User: The target is a DUF2922 domain-containing protein from Anaerosphaera, possibly just one domain of it: MENAKSLELELSDVNEKVLKLSMFDPKDDIAREDIVNFEQAIVSSNVFLGPTGNIKEVSKAYIKEINIKEIL

The starting binder is this nanobody: EVQLVESGGGLVQPGGSLRLSCAASGRTDNIQAVGWFRQAPGKGRELVASINIDSGRTYYPDSVEGRFTISRDNAKRMVYLQMNSLRAEDTAVYYCAAIKLLTEYDAKLYWGQGTQVTVSS

In silico complex, binder last:
Amino acid sequence: MENAKSLELELSDVNEKVLKLSMFDPKDDIAREDIVNFEQAIVSSNVFLGPTGNIKEVSKAYIKEINIKEIL
Amino acid sequence: EVQLVESGGGLVQPGGSLRLSCAASGRTDNIQAVGWFRQAPGKGRELVASINIDSGRTYYPDSVEGRFTISRDNAKRMVYLQMNSLRAEDTAVYYCAAIKLLTEYDAKLYWGQGTQVTVSS
Repeated sequence: MENAKSLELELSDVNEKVLKLSMFDPKDDIAREDIVNFEQAIVSSNVFLGPTGNIKEVSKAYIKEINIKEIL
Repeated sequence: EVQLVESGGGLVQPGGSLRLSCAASGRTDNIQAVGWFRQAPGKGRELVASINIDSGRTYYPDSVEGRFTISRDNAKRMVYLQMNSLRAEDTAVYYCAAIKLLTEYDAKLYWGQGTQVTVSS
């Protein structure tokens, strides 16, 4: 079973286009403060770009969990 | 699909220097940015340097600016962190992280295993 759990961040750029950033195997107790700190790092750096320009914010953050039951 | 391996950590006295290396292997096409994070015991991961692989643009937070320098060698798939004037508070596990674009709208964040840096008398 590959990657059962991921943190999904939607990064909005200055033109409102969204880049989805996935991070697998996140820690179990991710808090809002962790997302805010990461947002600050990404936005402050201006090193990583969205689809049409600089990232301005993390517009959505959620945990995606996929469970696969193998029958064979 | 992308593996990152850090090296160069160790024990160093205050005021000393270390150079960390991050070697990328596997499907490394479209890595757009690499950063160094550090994590002291009981704390979260803190970004200490980042670089855009194509443009070479860099970023440092105030806590390390002037002391740390990130650089890249794209031909060797290497990113380096030169750490000078080290202090006890720089003691942490240092992680290399890379952001790879999968499509124009999807990216994935990869982490290395970490390398310990200890600044102590």

Where do they meet?

Advisor: The site spans a target strand, Val18 to Phe24, a helical region that includes Ala41 and Ser45, and a loop carrying Asn46, Val47, Phe48 and Pro51. The nanobody's CDR3 lies along the strand, CDR2 faces the helix end and loop, and CDR1 and the framework add contacts. Numbering runs sequentially along each chain, with no antibody scheme. All structures and effects on binding here are computed, not measured.

User: What does A107Q do to the nanobody?

Advisor: It is predicted to diminish binding sharply. Ala107, in CDR3, rests against target Leu19 and forms backbone hydrogen bonds with target Lys20 and Ser22. With glutamine, no reliable binding pose emerges. A residue held so close to the strand probably has little room for a longer side chain.

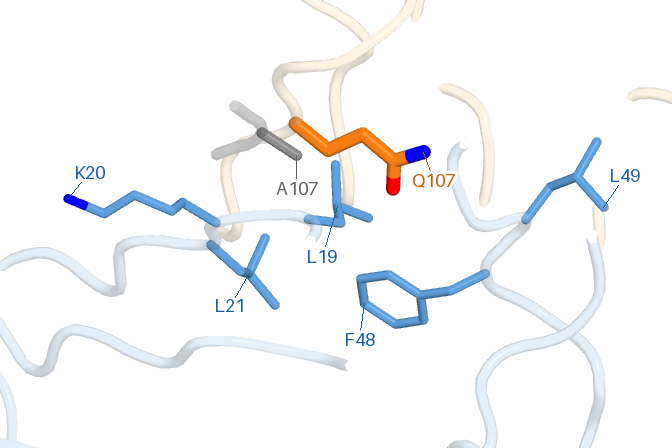
A107Q near target Leu19, Lys20, Leu21 and Phe48, with the old side chain gray, the new one orange and target residues blue. These views use one predicted model apiece and draw its polar contacts as dashes; a bond that most other predictions lack is treated as absent in the text.

User: How about Y105F, also in CDR3?

Advisor: The predicted effect is neutral. Tyr105 shares a backbone hydrogen bond with target Lys20 and lies against target Pro51. Phenylalanine preserves both, so the tyrosine hydroxyl appears dispensable. The starting design remains the running best.

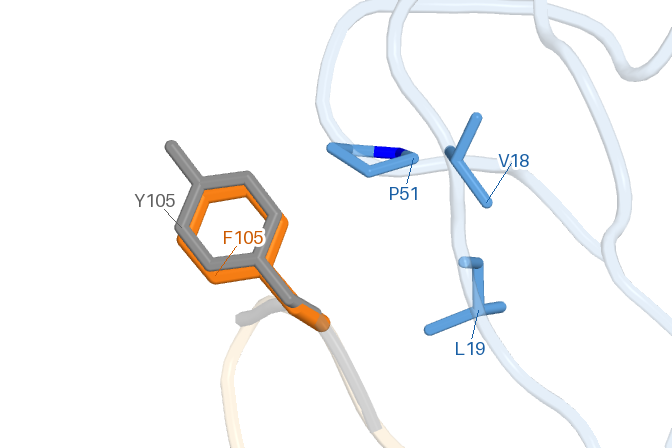
Y105F with target Val18, Leu19 and Pro51.

User: And Y105V?

Advisor: Predicted binding again stays about level, and the change is not kept. Valine loses the contact with target Pro51 but retains the bond to Lys20. This position seems to contribute through its backbone more than its ring.

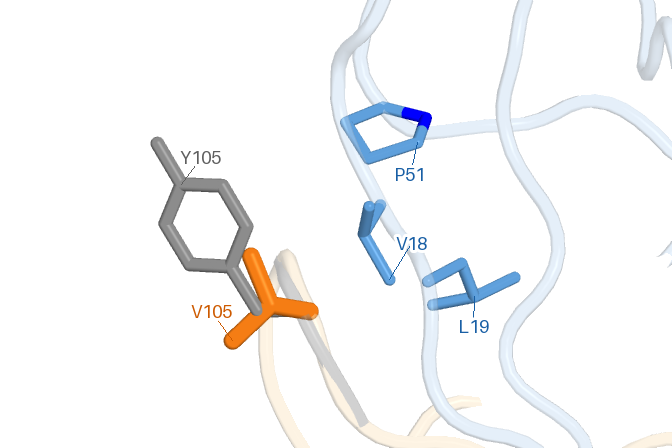
Y105V beside target Val18, Leu19 and Pro51.

User: What happens with R57S in CDR2?

Advisor: There is no appreciable predicted effect. Arg57 leans on target Asn46, whereas the short serine only grazes target Val47. The binder's Ser50 also loses its Val47 contact. Those losses seem tolerable, but with nothing gained, arginine stays.

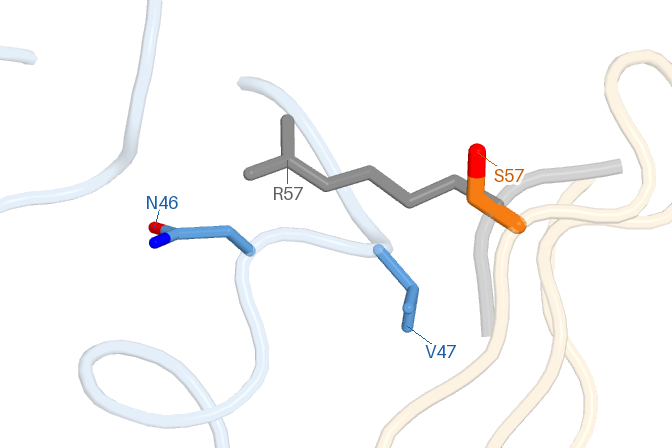
R57S next to target Asn46 and Val47.

User: What about A107V?

Advisor: The predicted effect is strongly negative. Alanine's contact with target Leu19 and its bonds to Lys20 and Ser22 give way to a complex that cannot be placed with confidence. Valine is hydrophobic, like that leucine, but it branches right beside the backbone and may crowd the paired strands.

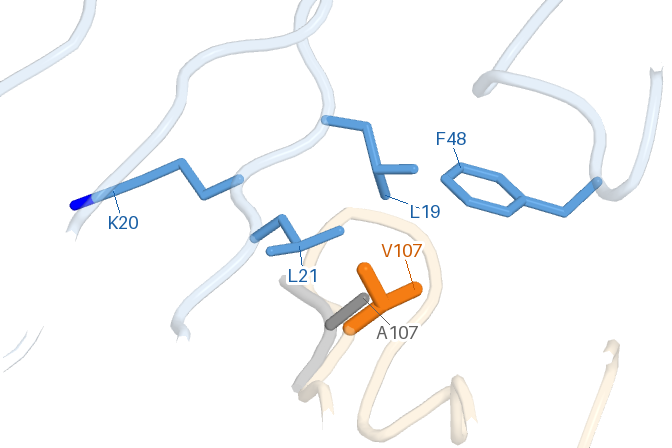
A107V among target Leu19, Lys20, Leu21 and Phe48.

User: How does L109R fare?

Advisor: This change is predicted to diminish binding greatly. Leu109, in CDR3, nestles against target Leu21 and Met23 while its backbone bonds to target Ser22. Arginine yields no dependable pose, plausibly because it puts a charge on a greasy patch where water cannot easily stabilize it.

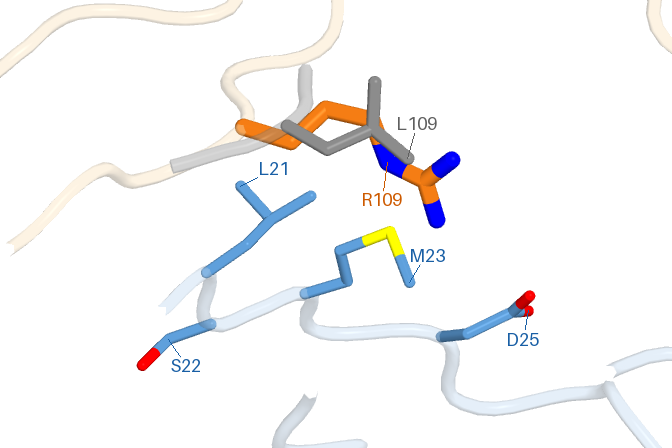
L109R with target Leu21, Ser22, Met23 and Asp25.

User: What does T58I do in CDR2?

Advisor: It is predicted to boost binding, and this design becomes the running best. Threonine and isoleucine both merely brush target Val47, so direct contact does not explain the gain. The neighboring binder residue, Arg57, now packs against Val47, which may point to an indirect effect on how CDR2 sits.

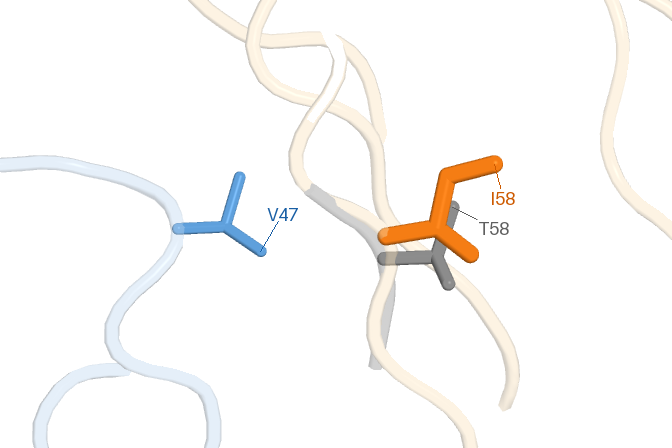
T58I near target Val47.

User: On that background, what about L109D?

Advisor: The predicted effect is heavily negative. In the running best, Leu109 touches target Phe38 as well as Leu21 and Met23, and still bonds to Ser22. Aspartate leaves the pose unresolved. Since both charges fare badly, the likely problem is replacing a hydrophobic side chain with a charged one of either sign.

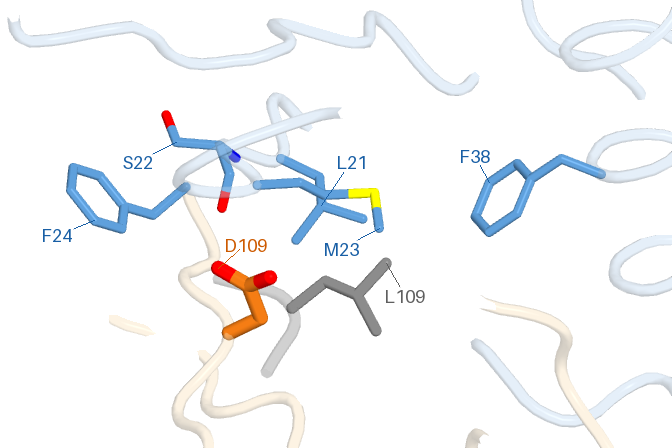
L109D with target Leu21, Ser22, Met23, Phe24 and Phe38.

User: And D54G in CDR2?

Advisor: Predicted binding is essentially unchanged. Neither aspartate nor glycine holds a lasting contact with the target. Elsewhere, the binder's Gln32 gains packing against target Phe48 and a hydrogen bond to the backbone of target Leu49. These bring no net benefit, so the change is dropped.

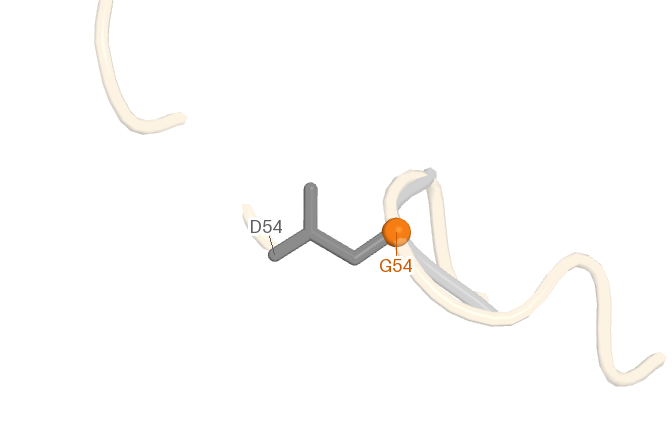
D54G, with no target residue close enough to be drawn.

User: What comes of I99Q in CDR3?

Advisor: It is predicted to diminish binding by a wide margin. Ile99 bridges target Leu21 and Phe48. Glutamine keeps Phe48 and bonds to the target's Leu49 backbone, but loses Leu21, and the pose shifts. The binder's Leu101 lets go of Phe48, and its Leu109 of Phe38, while its Ser50 and Arg57 pick up target Phe48 and Asn46 respectively. The new contacts apparently cannot make up for a disrupted hydrophobic cluster.

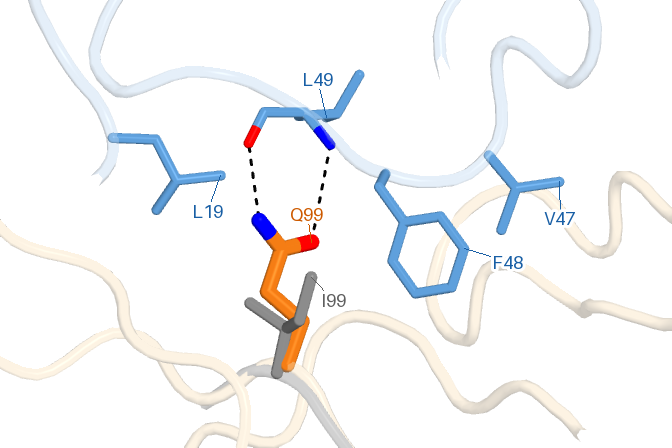
I99Q with target Leu19, Val47, Phe48 and Leu49, the old binder laid onto the new pose.

User: How does R57M compare with the running best?

Advisor: The predicted effect is negligible. Here Arg57 bonds to the backbone of target Asn46 and lies against target Val47, while methionine simply rests on Asn46. Together with the serine design, this suggests that the arginine's charge and hydrogen bond are optional. Arginine is retained.

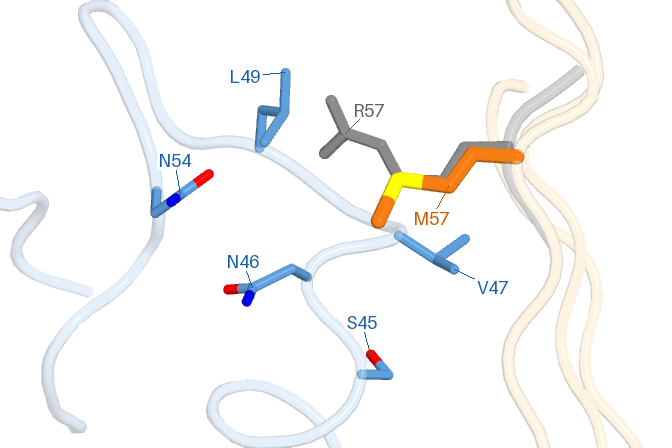
R57M beside target Ser45, Asn46, Val47, Leu49 and Asn54.

User: What about S50D, also in CDR2?

Advisor: The predicted effect is positive, so Asp50 joins Ile58 in the running best. Serine packs against target Val47; aspartate does too, and adds a hydrogen bond to target Ser45. The binder's Arg57 gains a bond to the Ser45 backbone and packing on Asn46, though its Asn52 stops packing on Val47. A carboxylate is a good hydrogen bond acceptor, and it probably helps secure this polar end of the helix.

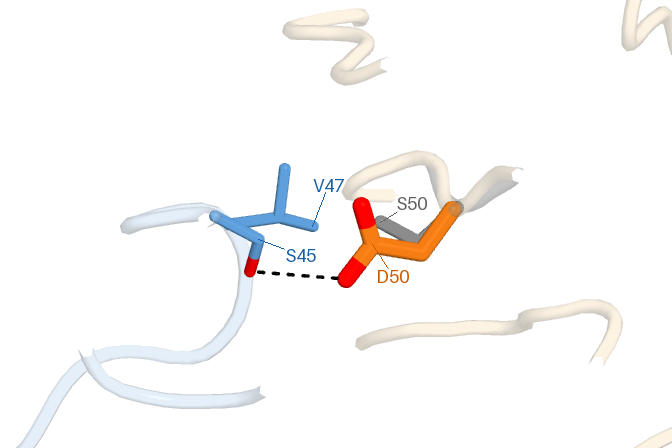
S50D with target Ser45 and Val47.

User: What does A107G do?

Advisor: It leaves predicted binding about where it is, and alanine stays. Glycine keeps the backbone bonds to target Lys20 and Ser22 but gives up target Leu19, which the binder's Leu101 now contacts. The binder also loses Arg57's bond to target Ser45 and Leu109's contact with target Leu21. Smallness and backbone pairing seem to matter more here than alanine's methyl group.

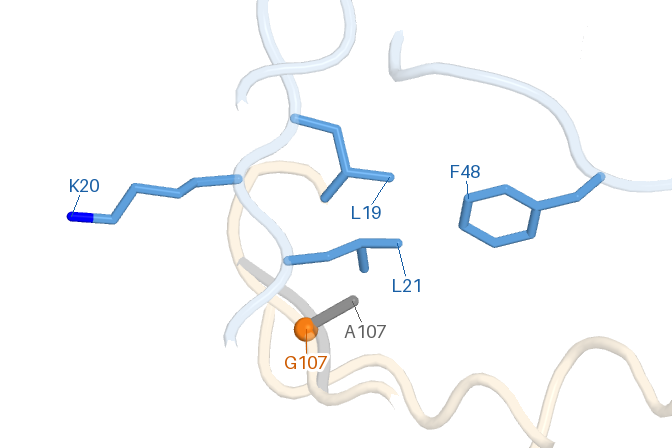
A107G among target Leu19, Lys20, Leu21 and Phe48.

User: And Y59K in CDR2?

Advisor: That change is predicted to diminish binding. Tyr59 covers target Ser44 and Ser45, whereas lysine reaches only Ser45. A broad, rigid ring probably suits this surface better than a thin, flexible, charged chain, and tyrosine is kept.

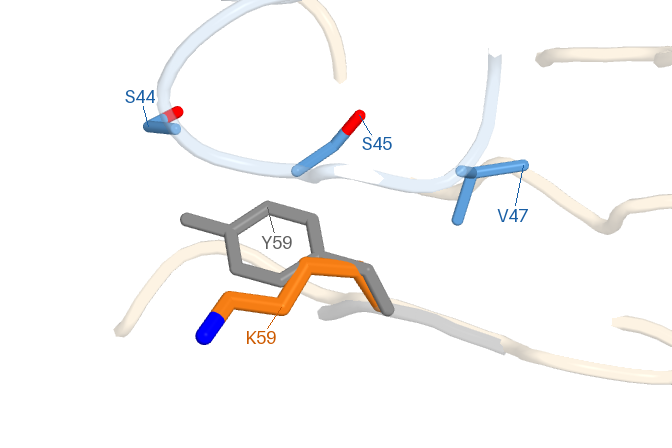
Y59K next to target Ser44, Ser45 and Val47.

User: How does K108I in CDR3 turn out?

Advisor: It is predicted to boost binding and is carried into the running best. Both side chains lie against target Phe24, so no new partner accounts for the gain. Isoleucine may offer the ring a better nonpolar surface, and its branched shape favors the extended backbone that strand pairing requires.

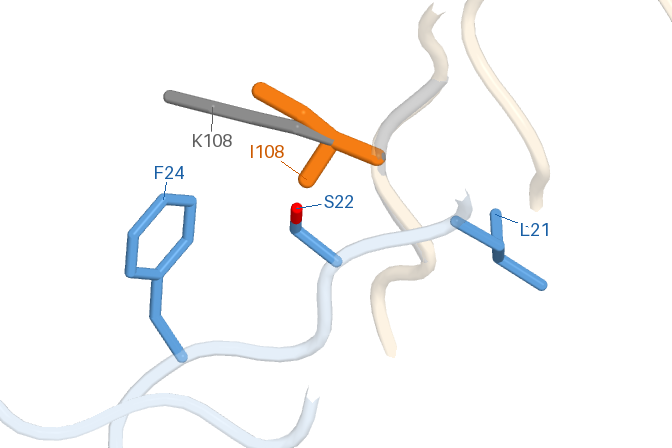
K108I with target Leu21, Ser22 and Phe24.

User: What about A107T?

Advisor: The predicted effect is negative, so alanine remains. In the running best, Ala107 contributes just its backbone bonds to target Lys20 and Ser22. Threonine keeps these, packs against target Leu19 and Phe48, and adds a bond to the Lys20 backbone. However, the binder's framework Phe37 loses target Ala41, so the added bulk may nudge the partners out of their best fit. The hydroxyl's bond might explain why threonine holds a pose where the similarly sized valine does not, though the two designs also differ elsewhere.

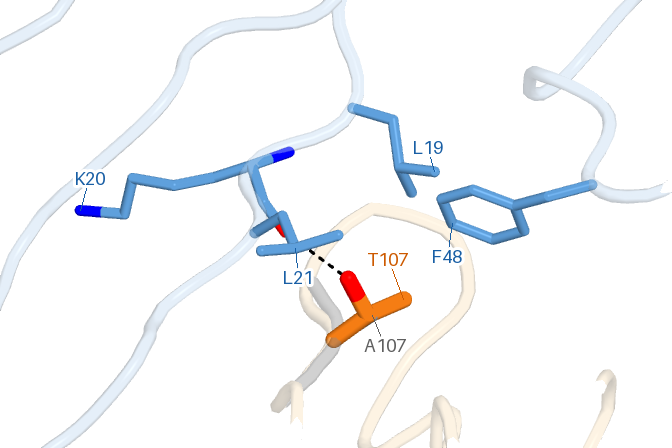
A107T among target Leu19, Lys20, Leu21 and Phe48.

User: Which design is best overall?

Advisor: The one carrying S50D/T58I/K108I. It is predicted to bind far better than the starting nanobody, and its interface is modelled with confidence. Its sequence is: EVQLVESGGGLVQPGGSLRLSCAASGRTDNIQAVGWFRQAPGKGRELVADINIDSGRIYYPDSVEGRFTISRDNAKRMVYLQMNSLRAEDTAVYYCAAIKLLTEYDAILYWGQGTQVTVSS

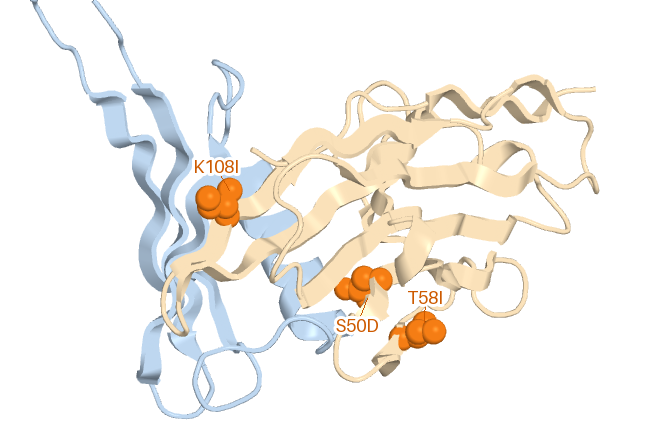
The whole final complex, with the target pale blue, the binder pale orange and side chains that differ from the start as orange spheres.

User: So what does this target want from a binder?

Advisor: The predictions favor a CDR3 that pairs with the target strand, using the backbones of binder residues 105, 107 and 109 to bond with target Lys20 and Ser22. Position 107 does best small, as alanine or glycine. Hydrophobic side chains surround that pairing: binder Ile99 on target Leu21 and Phe48, Leu109 on Leu21, Met23 and Phe38, and Ile108 on Phe24. The binder's Ala33, Phe37, Leu47, Leu101 and Trp111 extend the packing, though no design tests them.

In CDR2, the predictions favor aspartate at 50 bonding to target Ser45, tyrosine at 59 over target Ser44 and Ser45, and isoleucine at 58, whose benefit seems indirect. Binder positions 54, 57 and 105 tolerate the replacements tried. The changes to avoid are anything larger than alanine at 107, a charge at 109, polar glutamine at 99 and lysine at 59, even when the new side chain offers an extra hydrogen bond.